Researcher: The target is a ferritin-like domain-containing protein from Alphaproteobacteria: MTSRWTLDTVAWHRFDSTLVDPDLLAVVKAAALIEANAADYVAYLCNVFADDPEFVAAAQHWGVEEEQHGAALGRWAELADPSFDFAAALHSFRVLYHVPVELAHSIRGSRVGELIARQVVETGTSSFYSAIRDAAREPVLTEVAGRIASDEFFITVCSPVSPNTMTIGATSASSHA

The starting minibinder has 78 residues: MFSKNSSLFFLIIVILAPAHGIEFEFSDEEIDLAIKEIKEKAKTSGDKKKFYKRLDFIFEFYKDFFKEYGFKFFRRKR

Folding the sequences together gives this model.
């Protein structure tokens, strides 16, 4: 299943501030900040897997979806908390945290380790957004979380992990060499 | 300004940051405290009990995996 939703297809007119849960608001603020940093991680993955154009293309597609996830969550958080400035919060977040985009090797020890770690975290990420969807009483959050969970499920099922890349990457990949 | 020291914020970062390659450095004590707080919320939150139980399950799933294969990026702050 290919995710074809965009920010504009979300039913924002259904937003109901009286149904916002403060715990879920805090969760969504944190999630929005993390999801909005996909571009740096895509650059990192493209460096680590530079010799696999199929993986690079899939990673770039994933990056477009993740930026959309961050934008949707950030917009929801600003609706739910008018004092929350997502752009300012994202700037502060980026001062404290970064991705080592210039490295040509996996920070998780190997290219195989990178791919295994991604499979594990995509499973956890899909379950995370499903938990938000199921807990949310605010209907726009239910929709956004559900759409993100479906995107993360698609990534898990249709992972760009290539059998050739996994085998070749594990035996022939060179870090810093 | 977002508070980065709340246990809920910490747990969310631990769950999501690995998917985005973001490095964090937390002591074992900070991790244990956050786990304890989330498990307490899972016991006491009433209508959000199910939500917190799912977060706890996800974190325990990640913790076991990264304990076996490398927990380093959860322990680094940049």
């Amino acid at each position: 299943m290919t995710s074809r939703w965009t920010l504009d297809t979300v039913a924002w007119h259904r937003f109901d501030s009286t149904l916002v849960d403060p715990d879920l608001l805090a969760v969504v603020k944190a999630a929005a900040l993390i999801e909005a940093n996909a571009a740096d991680y895509v650059a990192y993955l493209c460096n680590v897997f530079a010799d696999d154009p199929e993986f690079v293309a899939a990673a770039q597609h994933w990056g477009v979806e993740e930026e959309q996830h961050g934008a949707a969550l950030g917009r929801w958080a600003e609706l739910a908390d008018p004092s929350f400035d997502f752009a300012a919060a994202l700037h502060s977040f980026r001062v404290l945290y970064h991705v080592p985009v210039e490295l040509a090797h996996s920070i998780r020890g190997s290219r195989v380790g990178e791919l295994i770690a991604r499979q594990v975290v995509e499973t956890g990420t899909s379950s995370f957004y499903s938990a938000i969807r199921d807990a949310a009483r605010e209907p726009v959050l239910t929709e956004v979380a559900g759409r993100i969970a479906s995107d993360e499920f698609f990534i898990t099922v249709c992972s760009p992990v290539s059998p050739n890349t996994m085998t070749i990457g594990a035996t022939s990949a060179s870090s810093h060499a | 300004m977002f508070s980065k020291n709340s246990s809920l914020f910490f747990l969310i970062i631990v769950i999501l940051a690995p998917a985005h390659g973001i490095e964090f450095e937390f002591s074992d004590e900070e991790i244990d405290l956050a786990i304890k707080e989330i498990k307490e919320k899972a016991k006491t939150s009433g209508d959000k009990k199910k939500f917190y139980k799912r977060l706890d399950f996800i974190f325990e799933f990640y913790k076991d995996f990264f304990k076996e294969y490398g927990f380093k990026f959860f322990r680094r702050k940049r």

Where does it sit?

Modeller: Against target helices bearing nonpolar Val27, Ile34, Val120 and Phe128, with charged Asp23, Glu35, Glu66 and Arg108 nearby. All structures and binding effects here are computed, not measured. Each variant edits the parent sequence, the best binder so far.

Researcher: Binder His20 hydrogen-bonds to target Glu35 and Glu66, and binder Tyr62 to target Val121's backbone. Would His20Arg with Tyr62Val loosen the grip?

Modeller: No, the predicted grip stays about the same. Arg20 forms salt bridges with target glutamates, while Val62 makes no lasting contact. A gain may offset a loss.

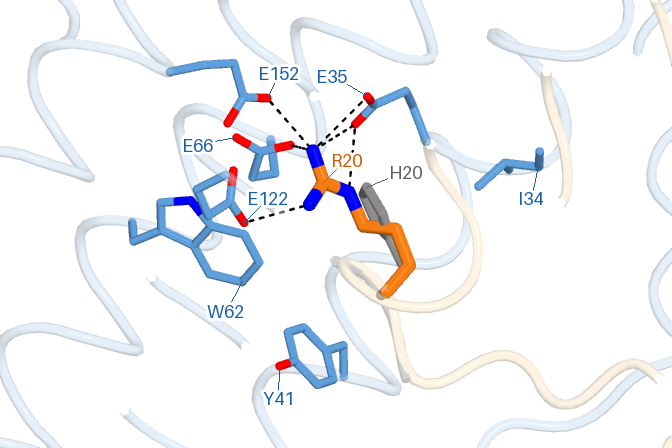
His20Arg near target Glu35 and Glu66, with the old side chain gray, the new orange and target residues blue. These views use one predicted model apiece and draw its polar contacts as dashes; only those that persist from model to model count as bonds in the text.

Researcher: Imagine Glu23Asp, Phe24Val, Tyr52Gln and Phe65Tyr together. The originals respectively graze target His98, touch Tyr97, hydrogen-bond to Asp23 and cover Val120. How would affinity compare?

Modeller: Far lower in the prediction, with no reliable placement of the binder. No single edit can be blamed.

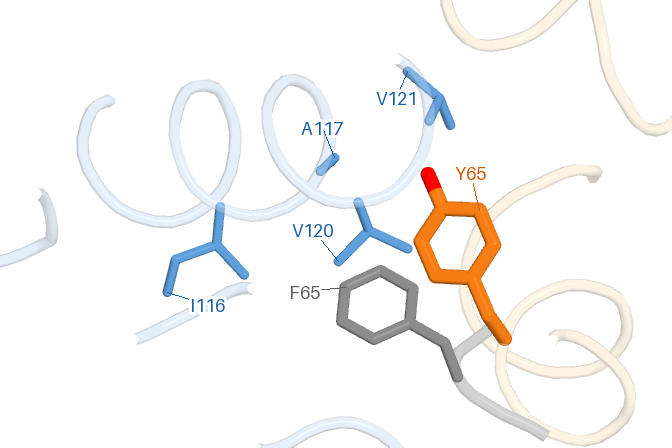
Phe65Tyr with target Ile116, Ala117 and Val120.

Researcher: What is expected of Leu8Phe and Phe9Trp, where the originals touch target Val27 and Ala30?

Modeller: Probably unchanged binding. Phe8 shifts to target Asp23 and Trp9 stays on target Ala30, so the extra bulk seems to add little.

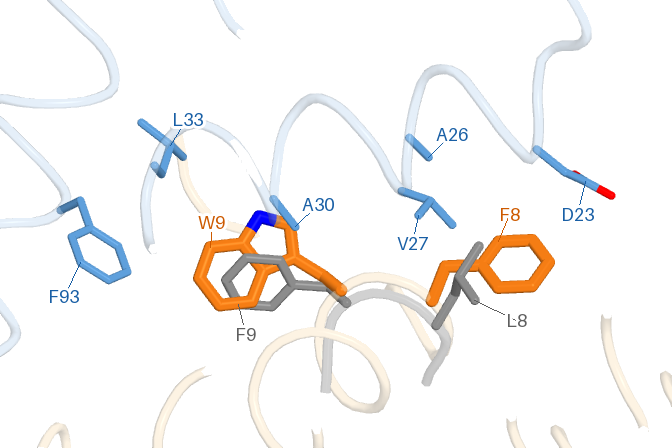
Leu8Phe and Phe9Trp with target Asp23, Val27 and Ala30.

Researcher: Would Phe9Ile with Leu55Lys lose grip? The old residues rest on target Ala30 and Phe128.

Modeller: Yes, the predicted grip loosens greatly, leaving no convincing complex. Burying lysine's charge against a ring could be costly, though that edit isn't isolated.

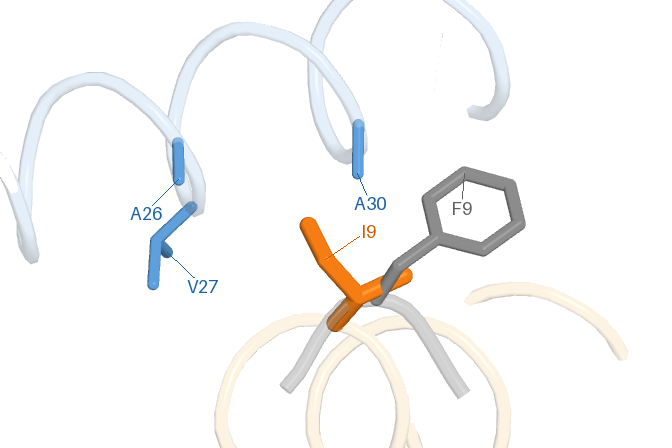
Phe9Ile with target Ala26, Val27 and Ala30.

Researcher: Picture Pro18Ser, His20Met, Phe51Gln and Ile58Ser, replacing contacts with target Arg108, Glu35, Ile132 and Phe128, respectively. How would affinity compare?

Modeller: Predicted affinity is far lower, and the binder's position is uncertain. Putting polar side chains at 51 and 58 plausibly spoils hydrophobic packing, but any of the edits could contribute.

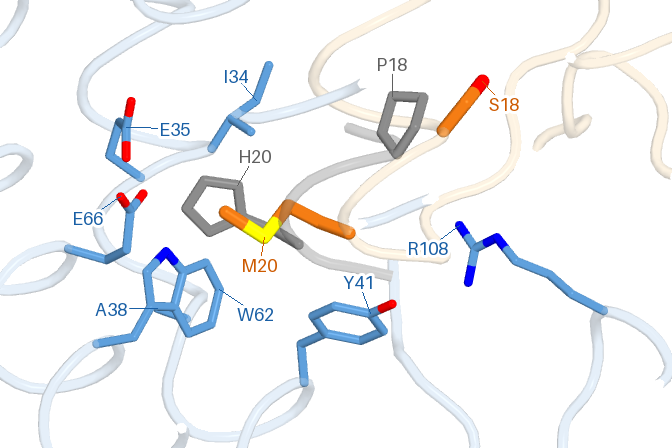
His20Met and Pro18Ser with target Glu35, Trp62 and Arg108.

Researcher: What should His20Phe with Phe65Lys do? Besides its hydrogen bonds, His20 touches target Ile34, Ala38 and Trp62; binder Phe65 covers target Ile116, Ala117 and Val120.

Modeller: Binding is predicted to improve, making this the parent sequence. Phe20 keeps those neighbours without the hydrogen bonds, and Lys65 touches only target Val120. The partly nonpolar pocket may prefer phenylalanine, though either edit could be responsible.

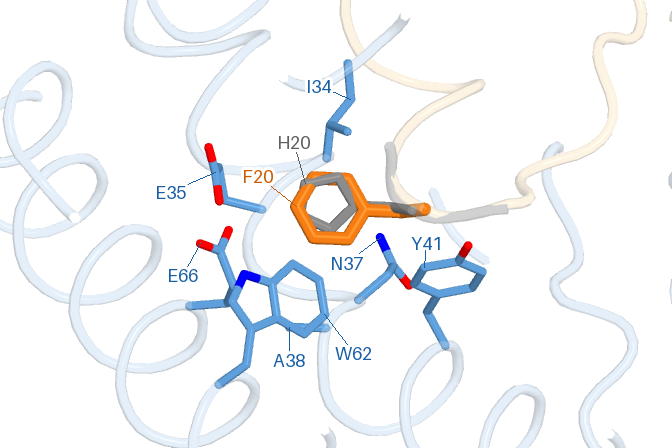
His20Phe with target Ile34, Ala38 and Trp62.

Researcher: Binder Phe61 lies against target Val120 and Thr123. Would Phe61Tyr weaken the hold?

Modeller: No, the modelled hold is similar. Tyrosine keeps both partners, suggesting its hydroxyl adds little.

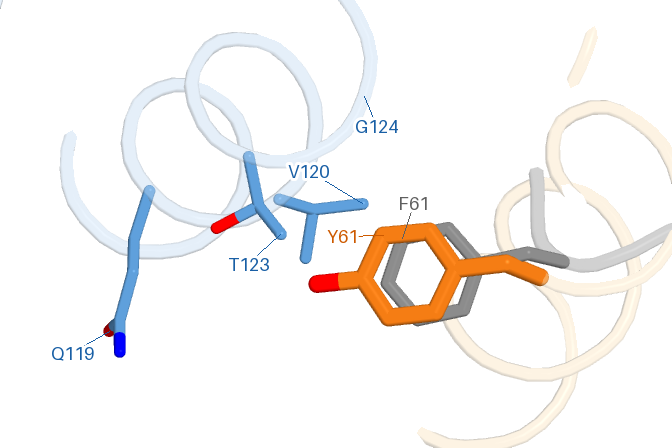
Phe61Tyr with target Val120 and Thr123.

Researcher: Suppose only Ile12Ala and Ile13Val differ. Ile12 touches target Val27, Ala30 and Phe128; binder Ile13 meets target Ile34, Phe93 and Tyr97. How does affinity compare?

Modeller: It is predicted higher, and both edits carry forward. Ala12 retains target Val27 and Phe128, Val13 only grazes the surface, and binder Phe2 gains target Phe93 and Leu96. Smaller side chains may let the first helix settle better.

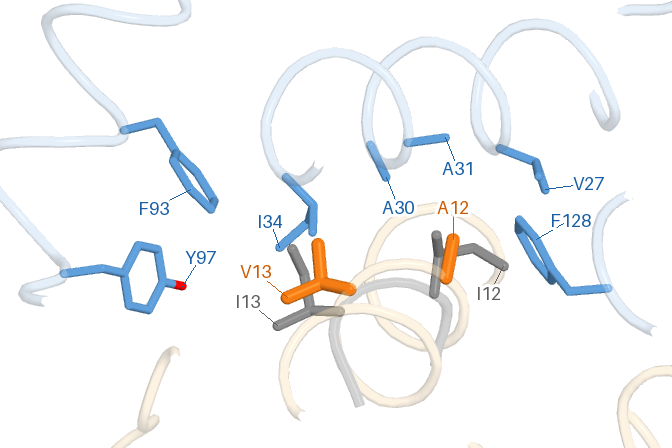
Ile12Ala and Ile13Val with target Val27, Ile34 and Phe128.

Researcher: Binder Leu8 now touches target Asp23. What is expected of Leu8Asn?

Modeller: Probably unchanged binding. Asn8 hydrogen-bonds to that aspartate's backbone, but binder Lys41 loses its salt bridge there, perhaps cancelling the benefit.

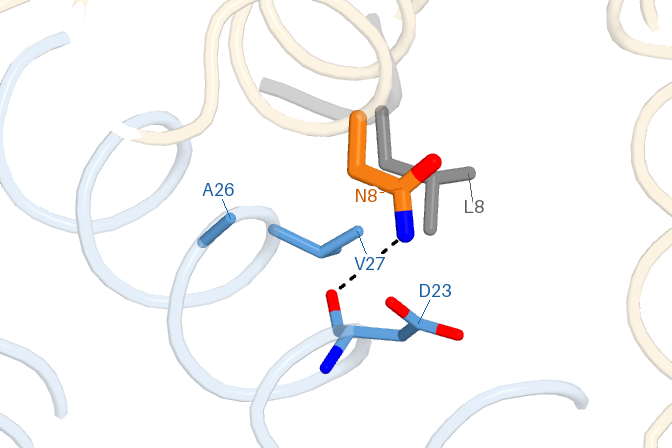
Leu8Asn with target Asp23 and Val27.

Researcher: Would Leu8Glu, beside the same aspartate, lose grip?

Modeller: No, the computed grip holds about level. Glu8 touches target Asp23 and Val27 despite the neighbouring negative charges, suggesting a tolerant position.

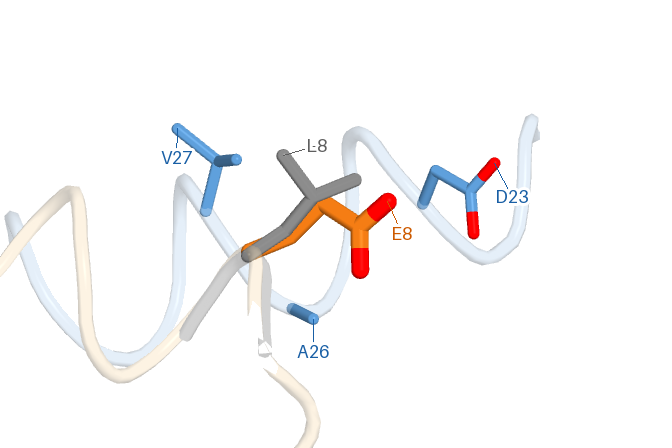
Leu8Glu with target Asp23 and Val27.

Researcher: Imagine Gly21Val with Phe51Ile. Gly21 skims target Tyr41 and Pro100, while binder Phe51 nestles among target Leu24, Val27, Ala131, Ile132 and Ala135. Where does affinity go?

Modeller: Down, in the prediction. Val21 gains packing against target Tyr41, Tyr44, Pro100 and Ile107, but binder Ile51 keeps only target Leu24 and Ala131. Underfilling that pocket may outweigh the gain.

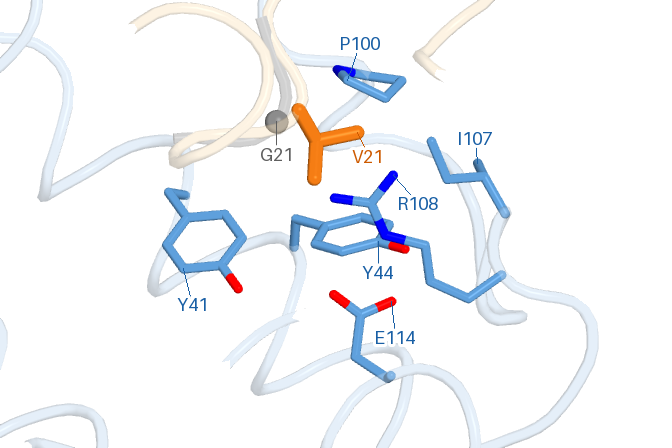
Gly21Val with target Tyr41, Tyr44, Pro100 and Ile107.

Researcher: What is the outlook for Leu16Ala with Phe61Leu? Leu16 reaches target Ala31, Ile34, Thr125, Phe128 and Tyr129; binder Phe61 spans target Val120 and Thr123.

Modeller: Diminished binding is expected. Ala16 retains only target Ile34, and Leu61 only target Thr123. Both edits shed hydrophobic contact, a likely cause.

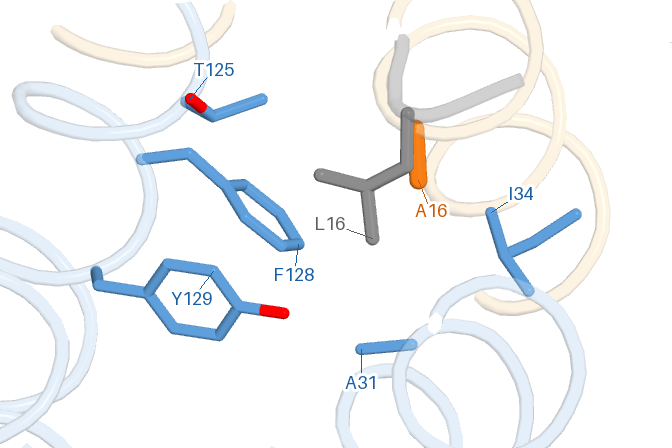
Leu16Ala with target Ala31, Ile34 and Phe128.

Researcher: Binder Lys72 hydrogen-bonds through its backbone to target Arg108. Would Lys72Arg loosen the grip?

Modeller: No, the predicted grip is much the same. The bond persists, presumably because it doesn't involve the edited side chain.

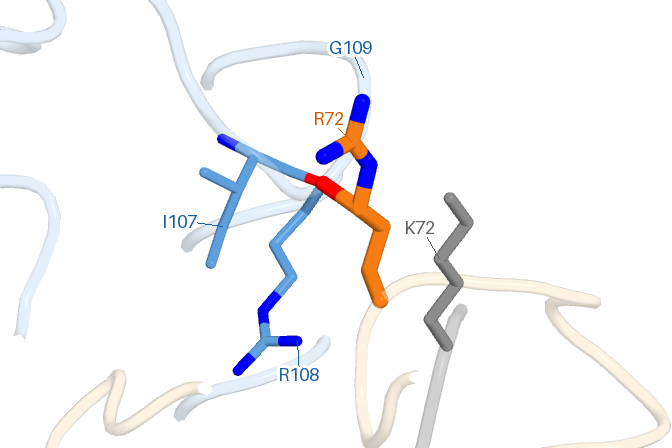
Lys72Arg with target Ile107, Arg108 and Gly109.

Researcher: Consider Phe24Val alone, at a loop position touching target Tyr97. How would affinity compare?

Modeller: Predicted affinity rises, giving a new parent sequence. Val24 keeps that contact, and binder Phe20 gains target Tyr41. A compact residue may help the loop fit. This edit also appeared in a much weaker variant, so combinations can hide a useful change.

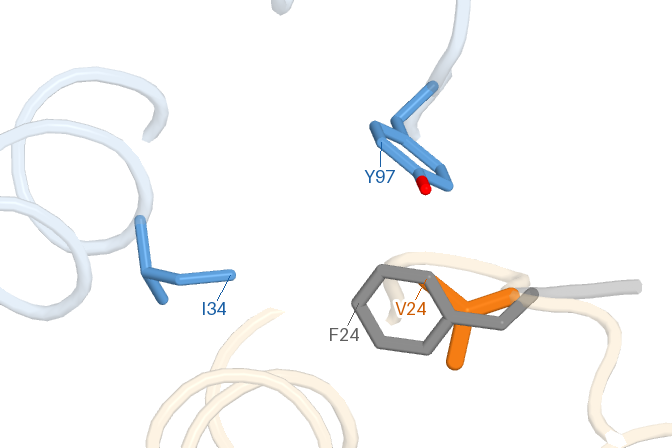
Phe24Val with target Ile34 and Tyr97.

Researcher: What is expected of Val24Leu with Phe66Leu? Val24 meets target Tyr97, and Phe66 lies on target Val120 and Val121.

Modeller: Greatly diminished binding is predicted. Leu24 keeps its partner, while Leu66 has no stable contact. Losing the ring's reach may explain it, although enlarging residue 24 could also hurt.

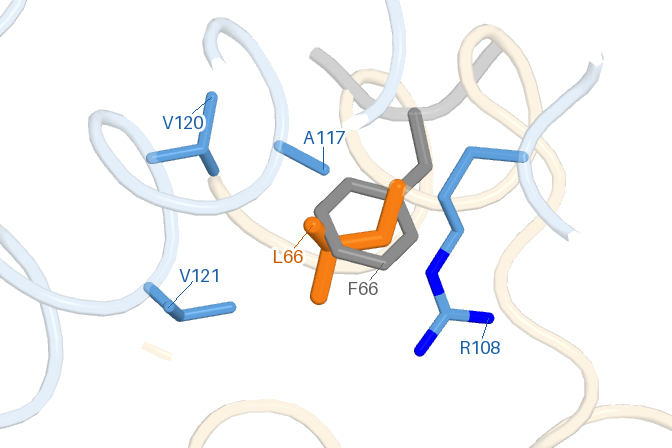
Phe66Leu with target Arg108, Val120 and Val121.

Researcher: Would Met1Gln, Phe26Tyr, Lys53Glu and Tyr62Leu together lose grip? Of the originals, only Tyr62 consistently engages the target, at Val120, Val121 and Gly124.

Modeller: No, the predicted grip tightens, and all four carry forward. Leu62 touches target Val120 without tyrosine's hydrogen bond, while binder Phe2, Phe9 and Tyr52 gain contacts. The contacts don't reveal which edit helps.

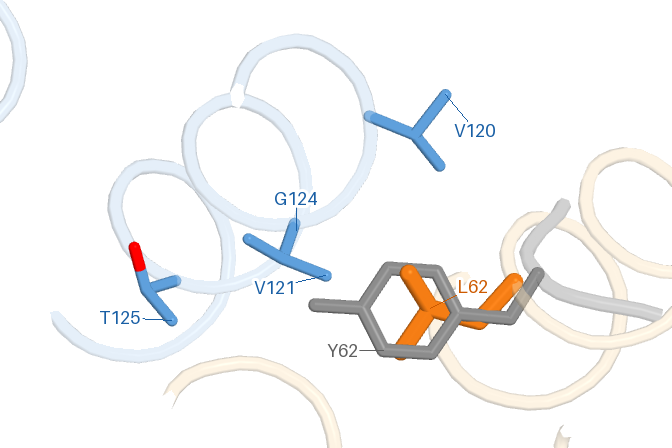
Tyr62Leu with target Val120, Val121 and Gly124.

Researcher: Imagine Val13Thr with Phe61Tyr. Val13 brushes target Ala30, Ile34 and Phe93; binder Phe61 still meets target Val120 and Thr123. How would affinity compare?

Modeller: Predicted affinity is comparable, so the parent sequence stays. Both positions keep their neighbours, apparently tolerating a hydroxyl.

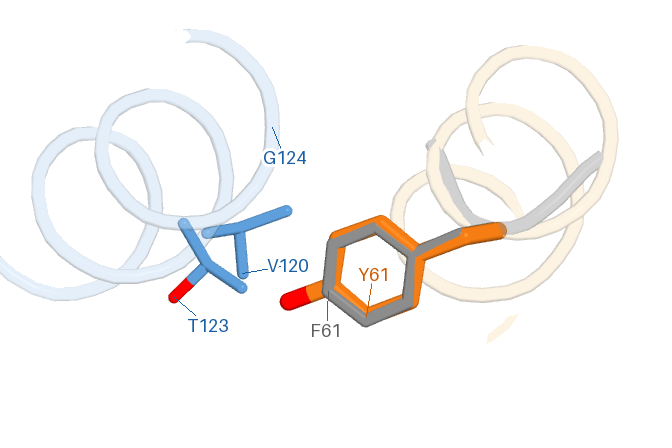
Phe61Tyr with target Val120, Thr123 and Gly124.

Researcher: Which design is best overall?

Modeller: The one carrying Met1Gln, Ile12Ala, Ile13Val, His20Phe, Phe24Val, Phe26Tyr, Lys53Glu, Tyr62Leu and Phe65Lys, predicted to bind far better than the start: QFSKNSSLFFLAVVILAPAFGIEVEYSDEEIDLAIKEIKEKAKTSGDKKKFYERLDFIFEFLKDKFKEYGFKFFRRKR

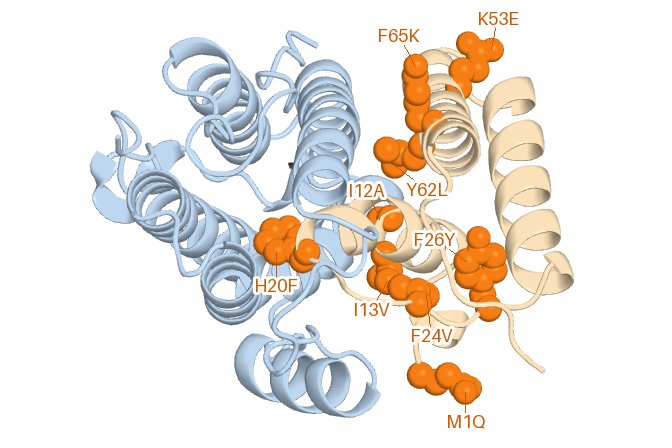
The final complex, with the target pale blue, the binder pale orange and side chains differing from the start as orange spheres.

Researcher: What does this target want from a binder?

Modeller: The predictions favor hydrophobic side chains sized to each patch. Binder Leu16, Leu55 and Ile58 surround target Phe128. Aromatic rings suit binder position 20 beside target Trp62, position 51 beside target Ile132, and positions 61 and 66 on target Val120. Around them, the binder's backbone hydrogen-bonds to target Arg108 and Arg118, while binder Lys41, Lys48 and Arg54 pair with target aspartates.

Compact residues are favored at binder positions 12, 13 and 24, leucine is accepted at 62, and position 8 tolerates varied chemistry. The predictions argue against shrinking 16, 51 or 66, or putting polar or charged residues at 51, 55 or 58, though those warnings all rest on combined edits.